# Design review: a minibinder against a Kiloniella dienelactone hydrolase family protein

The starting design was a helical, 80-residue minibinder that lay with its first helix across the strands of its target, a dienelactone hydrolase family protein from Kiloniella.

Target sequence: MERLFLKVGAGKFMQIIILPEIYGRTSFITKLEAIFLQQDISVKTLDPYEGKQPVFRDEQHAYDHFMSDCGHDGYLTLLQRTLEQTEGPLFFLGFSVGASTAWRALGDLDIANRVQCFVGFYPNQIRHHLALNPECPTMLIFPKEERHFSVGDAMAVLRQKDFLTCYQSVALHGFLNPSSSNFVADLSDDFLHVFQSTCCDDWNSDNRSSDDWESKLETYLSKHFQ

Starting binder: EKLTPEEKFFLFIFRFARPFFKDAFSNPKNRARFLAKLFPELFSSSSSSPSSPPFEFLRRVFPDVFGDDFDFDDLFELVF

Predicted starting complex, target first:
Amino acid sequence: MERLFLKVGAGKFMQIIILPEIYGRTSFITKLEAIFLQQDISVKTLDPYEGKQPVFRDEQHAYDHFMSDCGHDGYLTLLQRTLEQTEGPLFFLGFSVGASTAWRALGDLDIANRVQCFVGFYPNQIRHHLALNPECPTMLIFPKEERHFSVGDAMAVLRQKDFLTCYQSVALHGFLNPSSSNFVADLSDDFLHVFQSTCCDDWNSDNRSSDDWESKLETYLSKHFQ
Amino acid sequence: EKLTPEEKFFLFIFRFARPFFKDAFSNPKNRARFLAKLFPELFSSSSSSPSSPPFEFLRRVFPDVFGDDFDFDDLFELVF
Repeated sequence: MERLFLKVGAGKFMQIIILPEIYGRTSFITKLEAIFLQQDISVKTLDPYEGKQPVFRDEQHAYDHFMSDCGHDGYLTLLQRTLEQTEGPLFFLGFSVGASTAWRALGDLDIANRVQCFVGFYPNQIRHHLALNPECPTMLIFPKEERHFSVGDAMAVLRQKDFLTCYQSVALHGFLNPSSSNFVADLSDDFLHVFQSTCCDDWNSDNRSSDDWESKLETYLSKHFQ
Repeated sequence: EKLTPEEKFFLFIFRFARPFFKDAFSNPKNRARFLAKLFPELFSSSSSSPSSPPFEFLRRVFPDVFGDDFDFDDLFELVF
């Protein structure tokens, strides 16, 4: 079989960029990394604590530590520095503060021109940046409610944008990560399974696998989100 | 026989994006911009043709988007 792919940024990696929440690179994040690495897909994960591996008593302790060591602007700077070491198209996968940082980065043309897709879960700071208009496929999954803004109002604005698909879970902020008191095991396990299924590598042998994973993804969305 | 890392990334992107972004992909300009980011050589060289290997690949794996009636020359116009 002839290999027909163009060199995208010759000598460069195309990368999944994972932007964790305030807990940093937890077991949830390493499970995500493993899904991509098992398929030889390049992945780079931001670490707001730069390898320090802090231990947190609770969410408030984690938030205070994030704001002390990194902060929202510091996280954007970390993303920019990380991307300077990369070339070629990017996929952004972000959670909470990481999703908000990824969203803010799409306002920078040099970054936005490289980002092929963005998936963000429970972006909290997005409430301050609703005027941005991403020009890549962007999926945002919101919790049932947020303390600091109306999820419904935010989604109403975001759903007007050409590249936005918004979903709302019945679960609360942080539902994918066991580090969160709002963790929902079914939701998290099913999420990881969808990504595993999407990375299936037998495309060339059977075009039917495209139909299969499309159906599983729609089932997951229908089951858990609106 | 085995996919290269680049091929796996392309398929992941297309598999993941397609069911979430059907409305975005229904706009020809949005399709053109998506492909231009992913396959810049297709849009940076006048030597590319509708029968070139990358276009044949796209027709095979996404026939509902890049079927026989899809004109890749129109795609170039929509990007620029």

On helix 1, binder F9, F12, I13 and F16 covered a hydrophobic patch around target F91, flanked by salt bridges from binder E7, K8 and R18. Helix 3 rested near target Q116 and P137, and helix 5 reached target W203. All structures and outcomes here were predicted by computation, and none was measured.

## Helix 1 and the target around W203 and W213

The first swap, F14N, replaced a helix 1 phenylalanine that only grazed target W213. For this binder, predicted association was strongly disfavored relative to the start, and no reliable pose emerged. So slight a contact does not explain the loss; the ring may have supported the binder's own fold.

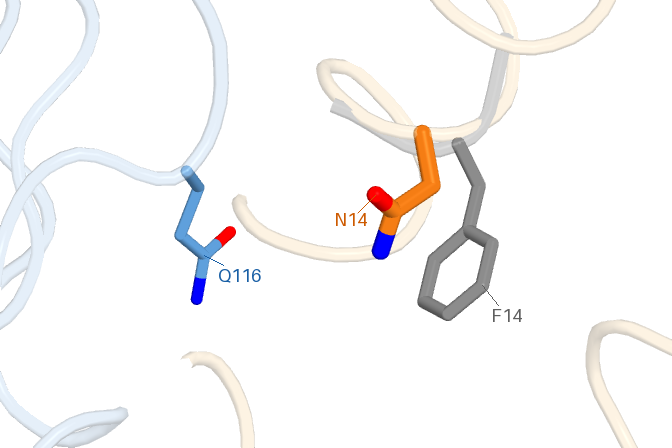
F14N near target Q116, with the old side chain gray, the new one orange and target residues blue. Only one of the repeated predictions is pictured each time, with dashes for its possible hydrogen bonds; the description keeps to bonds found in a majority of the models.

R18N removed the helix 1 arginine that formed a salt bridge with target E214. Its effect was to cut predicted binding sharply, leaving the binder's placement uncertain. Short, neutral asparagine cannot keep that charge pair, and it may also have destabilized the helix.

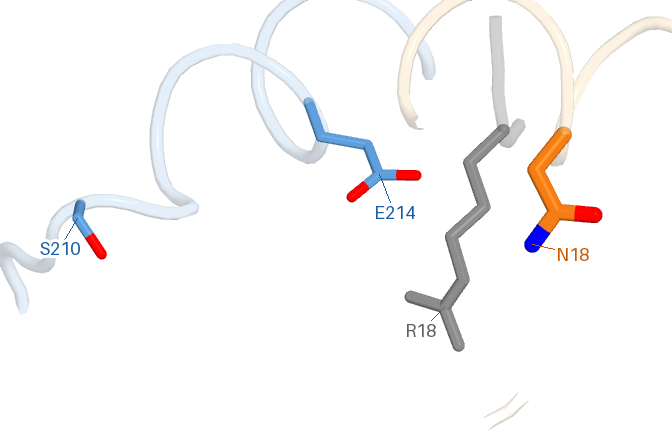
R18N with target S210 and E214.

V61F enlarged the helix 5 residue resting on target W203. With it in place, modelled binding was about the same as for the start, and the swap was not kept. The ring still met W203, while binder P53, P54 and F57 picked up contacts at the target's N-terminus, apparently to no net benefit.

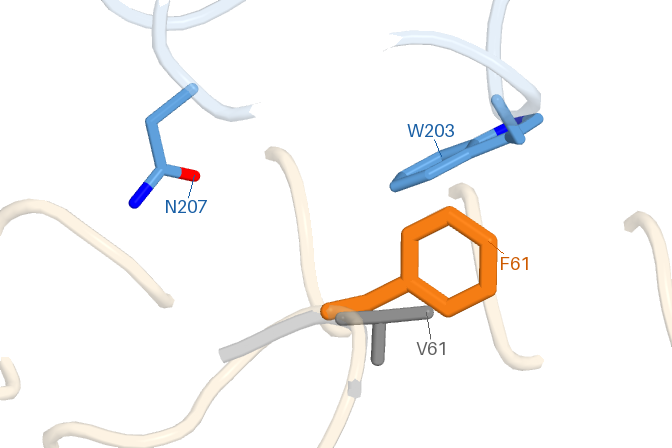
V61F with target W203 and N207.

R15K changed a helix 1 arginine that hydrogen-bonded to the backbone of target T198 and lay against target W213. Predicted association was favored over the start, making this the best design so far. Lysine packed against both residues without the hydrogen bond. Its slimmer tip may have fitted more easily while preserving the positive charge.

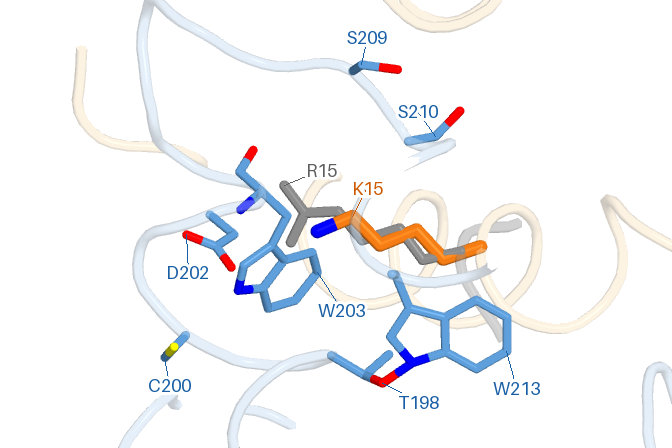
R15K among target T198, D202, W203 and W213.

## The target's strands and P137

On the R15K background, F9Q replaced a helix 1 ring nestled against target M14, Q15, I16 and P89. The swap greatly reduced predicted binding, and no dependable pose was found. Polar glutamine was probably a poor match for this largely hydrophobic surface.

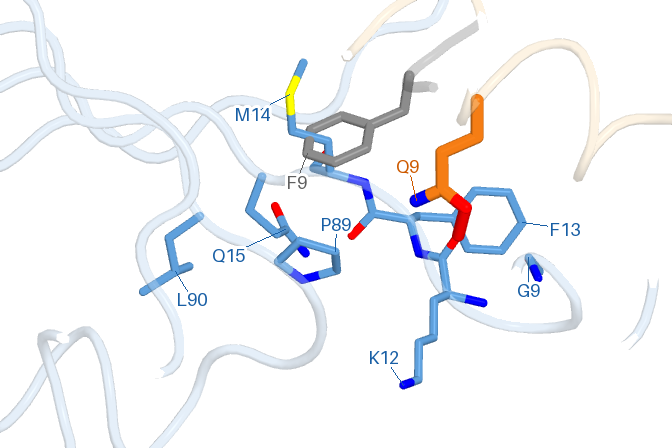
F9Q with target M14, Q15, P89 and L90.

F21A trimmed a helix 2 residue that had no consistent target contact. With alanine there, computed binding was stronger than for the best design so far, and the swap was carried forward alongside R15K. The binder shifted: A21 met target P137, which binder F34 left, and binder E1, L11 and F16 gained contacts with target D206, W213 and V194, respectively. Removing bulk may have let the binder settle more comfortably.

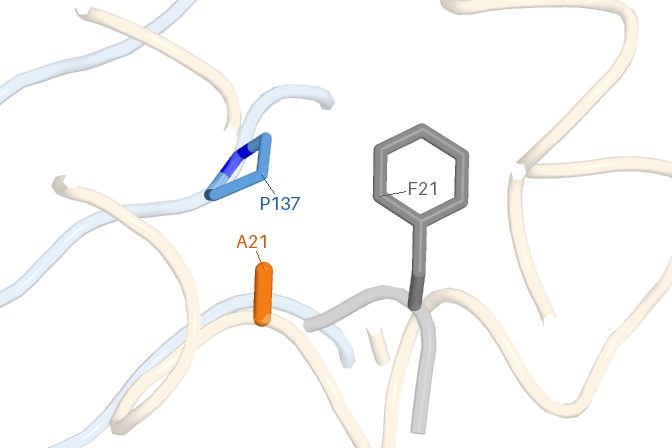
F21A beside target P137, with the old binder laid onto the new pose.

The next design paired F16Y with L38Y. Binder F16 sat among target F91, V119, V194, F195 and L217, while L38, on helix 3, touched target P89 and Q116. Predicted association was heavily disfavored relative to the best design so far, with no trustworthy pose. Burying a hydroxyl in the nonpolar pocket could have been costly, as could the added bulk at position 38; neither swap was tried alone.

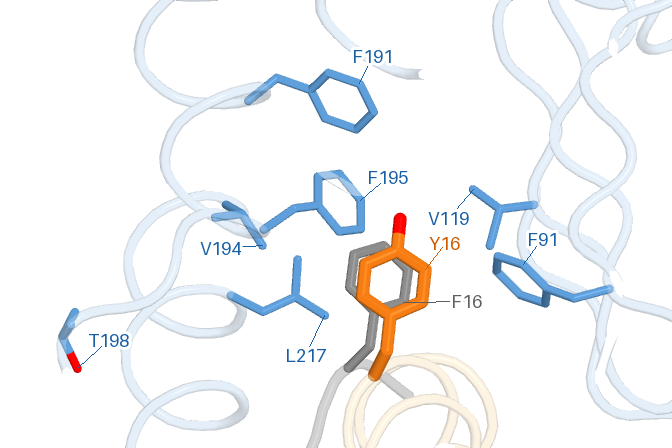
F16Y among target F91, V119, V194, F195 and L217.

## The binder's N-terminus and helix 1

L3M and E6R changed a loop leucine lying on target W203 and a helix 1 glutamate that brushed target F13 and M14. Together they left predicted binding essentially as it was, and neither was kept. Binder M3 still touched target W203 and R6 leaned on target M14, suggesting that this edge could accommodate other long, flexible side chains.

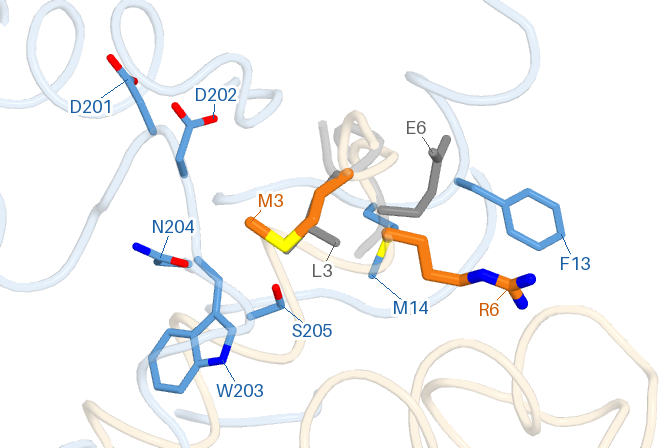
L3M and E6R with target F13, M14 and W203.

K15I came with P63N, replacing the lysine against target W213 and a loop proline that skimmed target R208. With both in place, modelled binding was far weaker than for the best design so far, and the pose was unresolved. Branched, uncharged isoleucine may have suited the site less than lysine or arginine, though losing the proline could also have loosened the binder.

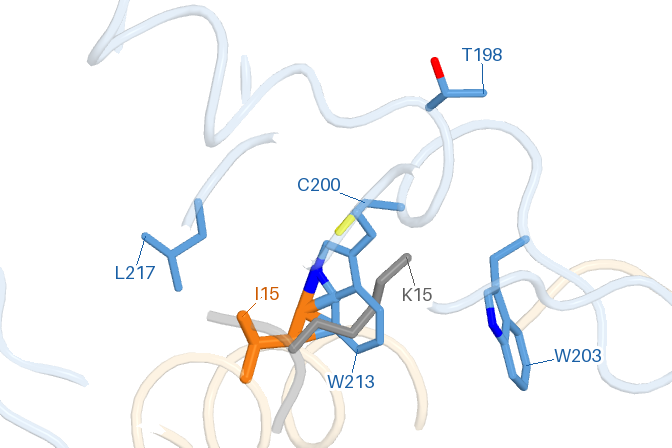
K15I with target T198, W203 and W213.

F9Q was tried again, now in the binder carrying R15K and F21A, where F9 touched target M14, Q15, I16, I41 and F91. Predicted association was disfavored relative to that design. In a shifted pose, glutamine kept only target M14, packing against it and hydrogen-bonding to its backbone. That bond apparently could not repay the lost hydrophobic contact.

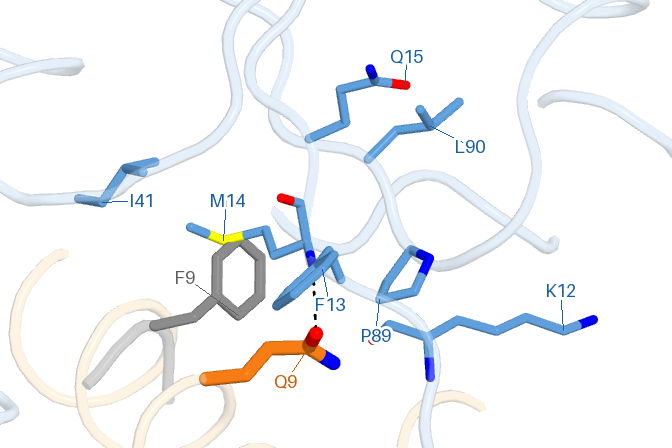
F9Q with target M14, Q15, I41 and P89.

## The interface rim and the region around target P137

A21W and E41I replaced the alanine on target P137 and a helix 4 glutamate that lightly touched target L4 and F5. The pair lowered predicted binding steeply. Binder W21 stayed on target P137 and I41 reached target P89 and Q116, but the pose moved, and binder E1 and L11 lost the contacts gained with F21A. This fitted a preference for a small residue at position 21, although E41I may have contributed.

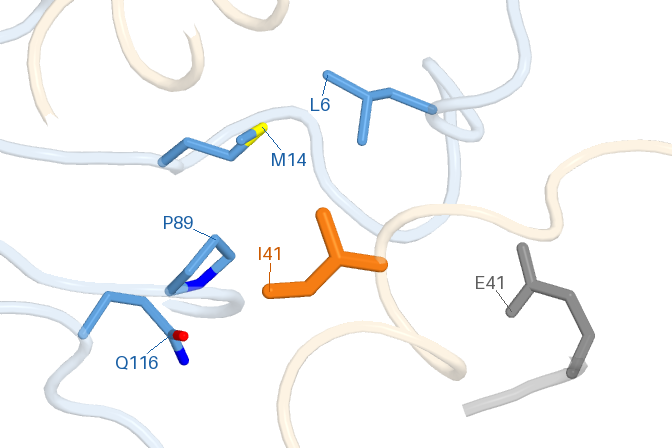
E41I near target P89 and Q116, with the old binder laid onto the new pose.

E1M and L3R altered the binder's opening loop, where E1 made a backbone hydrogen bond to target D206 and L3 rested on target W203. With these swaps, computed binding was about the same as for the best design so far, which was retained. Binder M1 had no lasting contact, while R3 formed a salt bridge with target D202, so gains and losses may have cancelled.

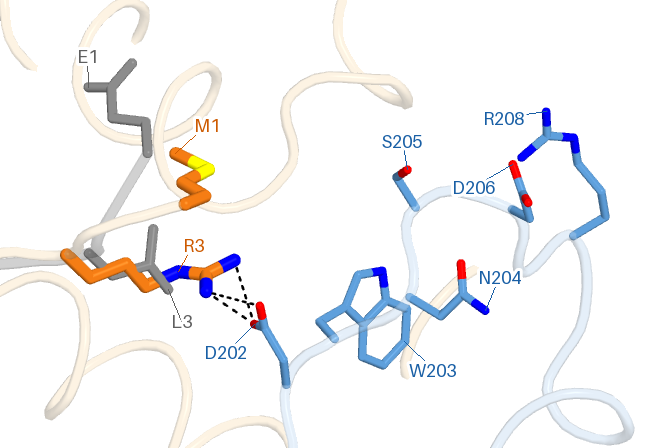
E1M and L3R with target D202, W203 and D206.

F20Y added a hydroxyl to the loop residue after helix 1. Binder F20 was surrounded by target C117, V119, P137, T138, M139, T165 and L217, with a backbone hydrogen bond to T165. For the tyrosine design, predicted association was strongly disfavored relative to the best design so far, and no convincing pose remained. This mostly nonpolar pocket probably lacked room or a partner for the hydroxyl.

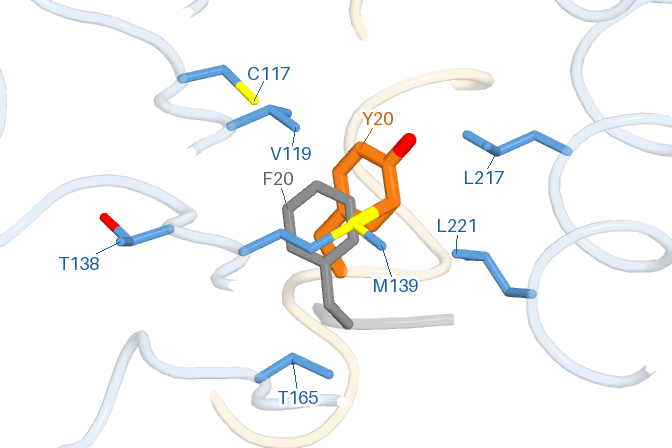
F20Y among target C117, V119, M139, T165 and L217.

K37E reversed the charge of a helix 3 lysine that lay along target N113 and Q116 and hydrogen-bonded to the backbone of target V115 and E135. It reduced predicted binding severely, and the binder could not be placed reliably. Glutamate cannot donate hydrogen bonds to backbone carbonyls, and target E135 may also have repelled it.

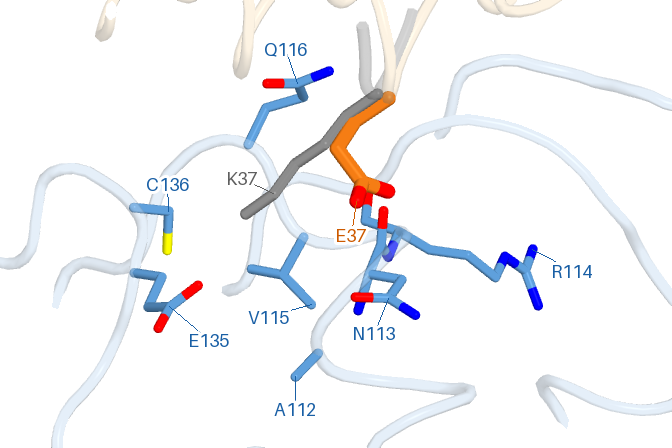
K37E near target N113, V115, Q116 and E135, with the variant laid onto the earlier design's pose.

F20D and R33L replaced both the ring in the pocket around target M139 and the helix 3 arginine paired with target E135. With these in place, expected binding was far weaker than for the best design so far, with no credible pose. Burying a charge was a likely penalty, but it could not be separated from the loss of the salt bridge.

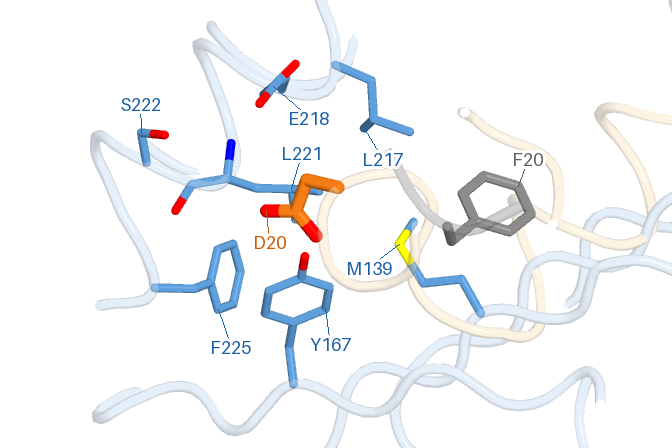
F20D near target M139, L217 and L221, with the variant laid onto the earlier design's pose.

## Helices 1 and 5 at the target's tryptophans

L11S was combined with V61F. Binder L11 lay against target W203 and W213, while V61 by now only grazed target R208. Predicted association was favored over the best design so far, and both swaps were kept. The pose shifted, S11 made no stable target contact, and F61 took over at target W213. Binder F10 and I13 gained contacts with target P89 and F91, and K15 hydrogen-bonded to the backbone of target T198. Since V61F had been neutral on the starting design, serine may have made room for the ring, but L11S was never tested alone.

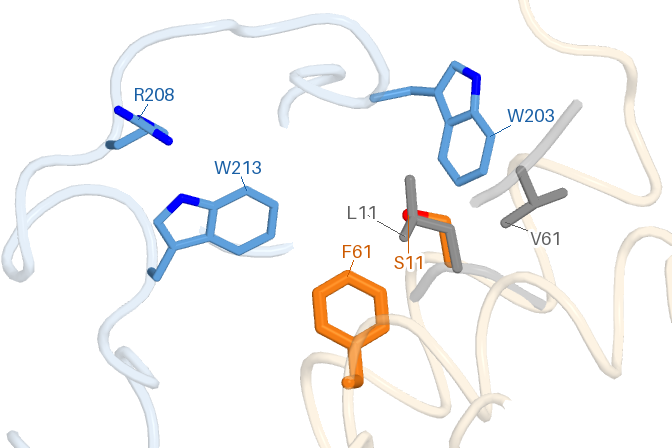
L11S and V61F with target W203, R208 and W213.

## The whole interface

The best design overall carried L11S, R15K, F21A and V61F. It had a confidently modelled interface and was predicted to bind far better than the start.

Final binder: EKLTPEEKFFSFIFKFARPFAKDAFSNPKNRARFLAKLFPELFSSSSSSPSSPPFEFLRRFFPDVFGDDFDFDDLFELVF

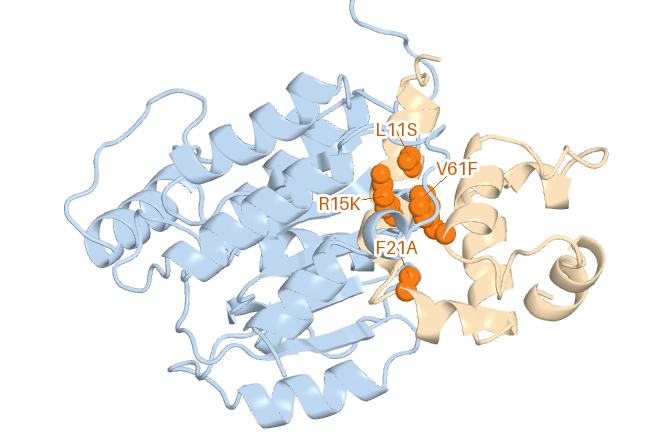
The final complex, with the target pale blue, the binder pale orange and side chains that differ from the start as orange spheres.

The predictions favored a hydrophobic core of phenylalanines at binder positions 9, 12, 16 and 20, covering the target's strands around I16, F91, V119 and M139. Single swaps supported this at 9 and 20; position 16 was changed only in a pair, and the case for 12 rested on contacts alone. Around that core, they favored lysine at 15 near target T198 and lysine at 37 to bond with the target's backbone. They also preferred a small residue at 21, and serine at 11 together with phenylalanine at 61.

Binder positions 1, 3 and 6 tolerated the swaps tried. The predictions argued against polar groups in the core, even one hydroxyl at 20, against a negative charge at 37, and against asparagine in place of binder F14 or R18.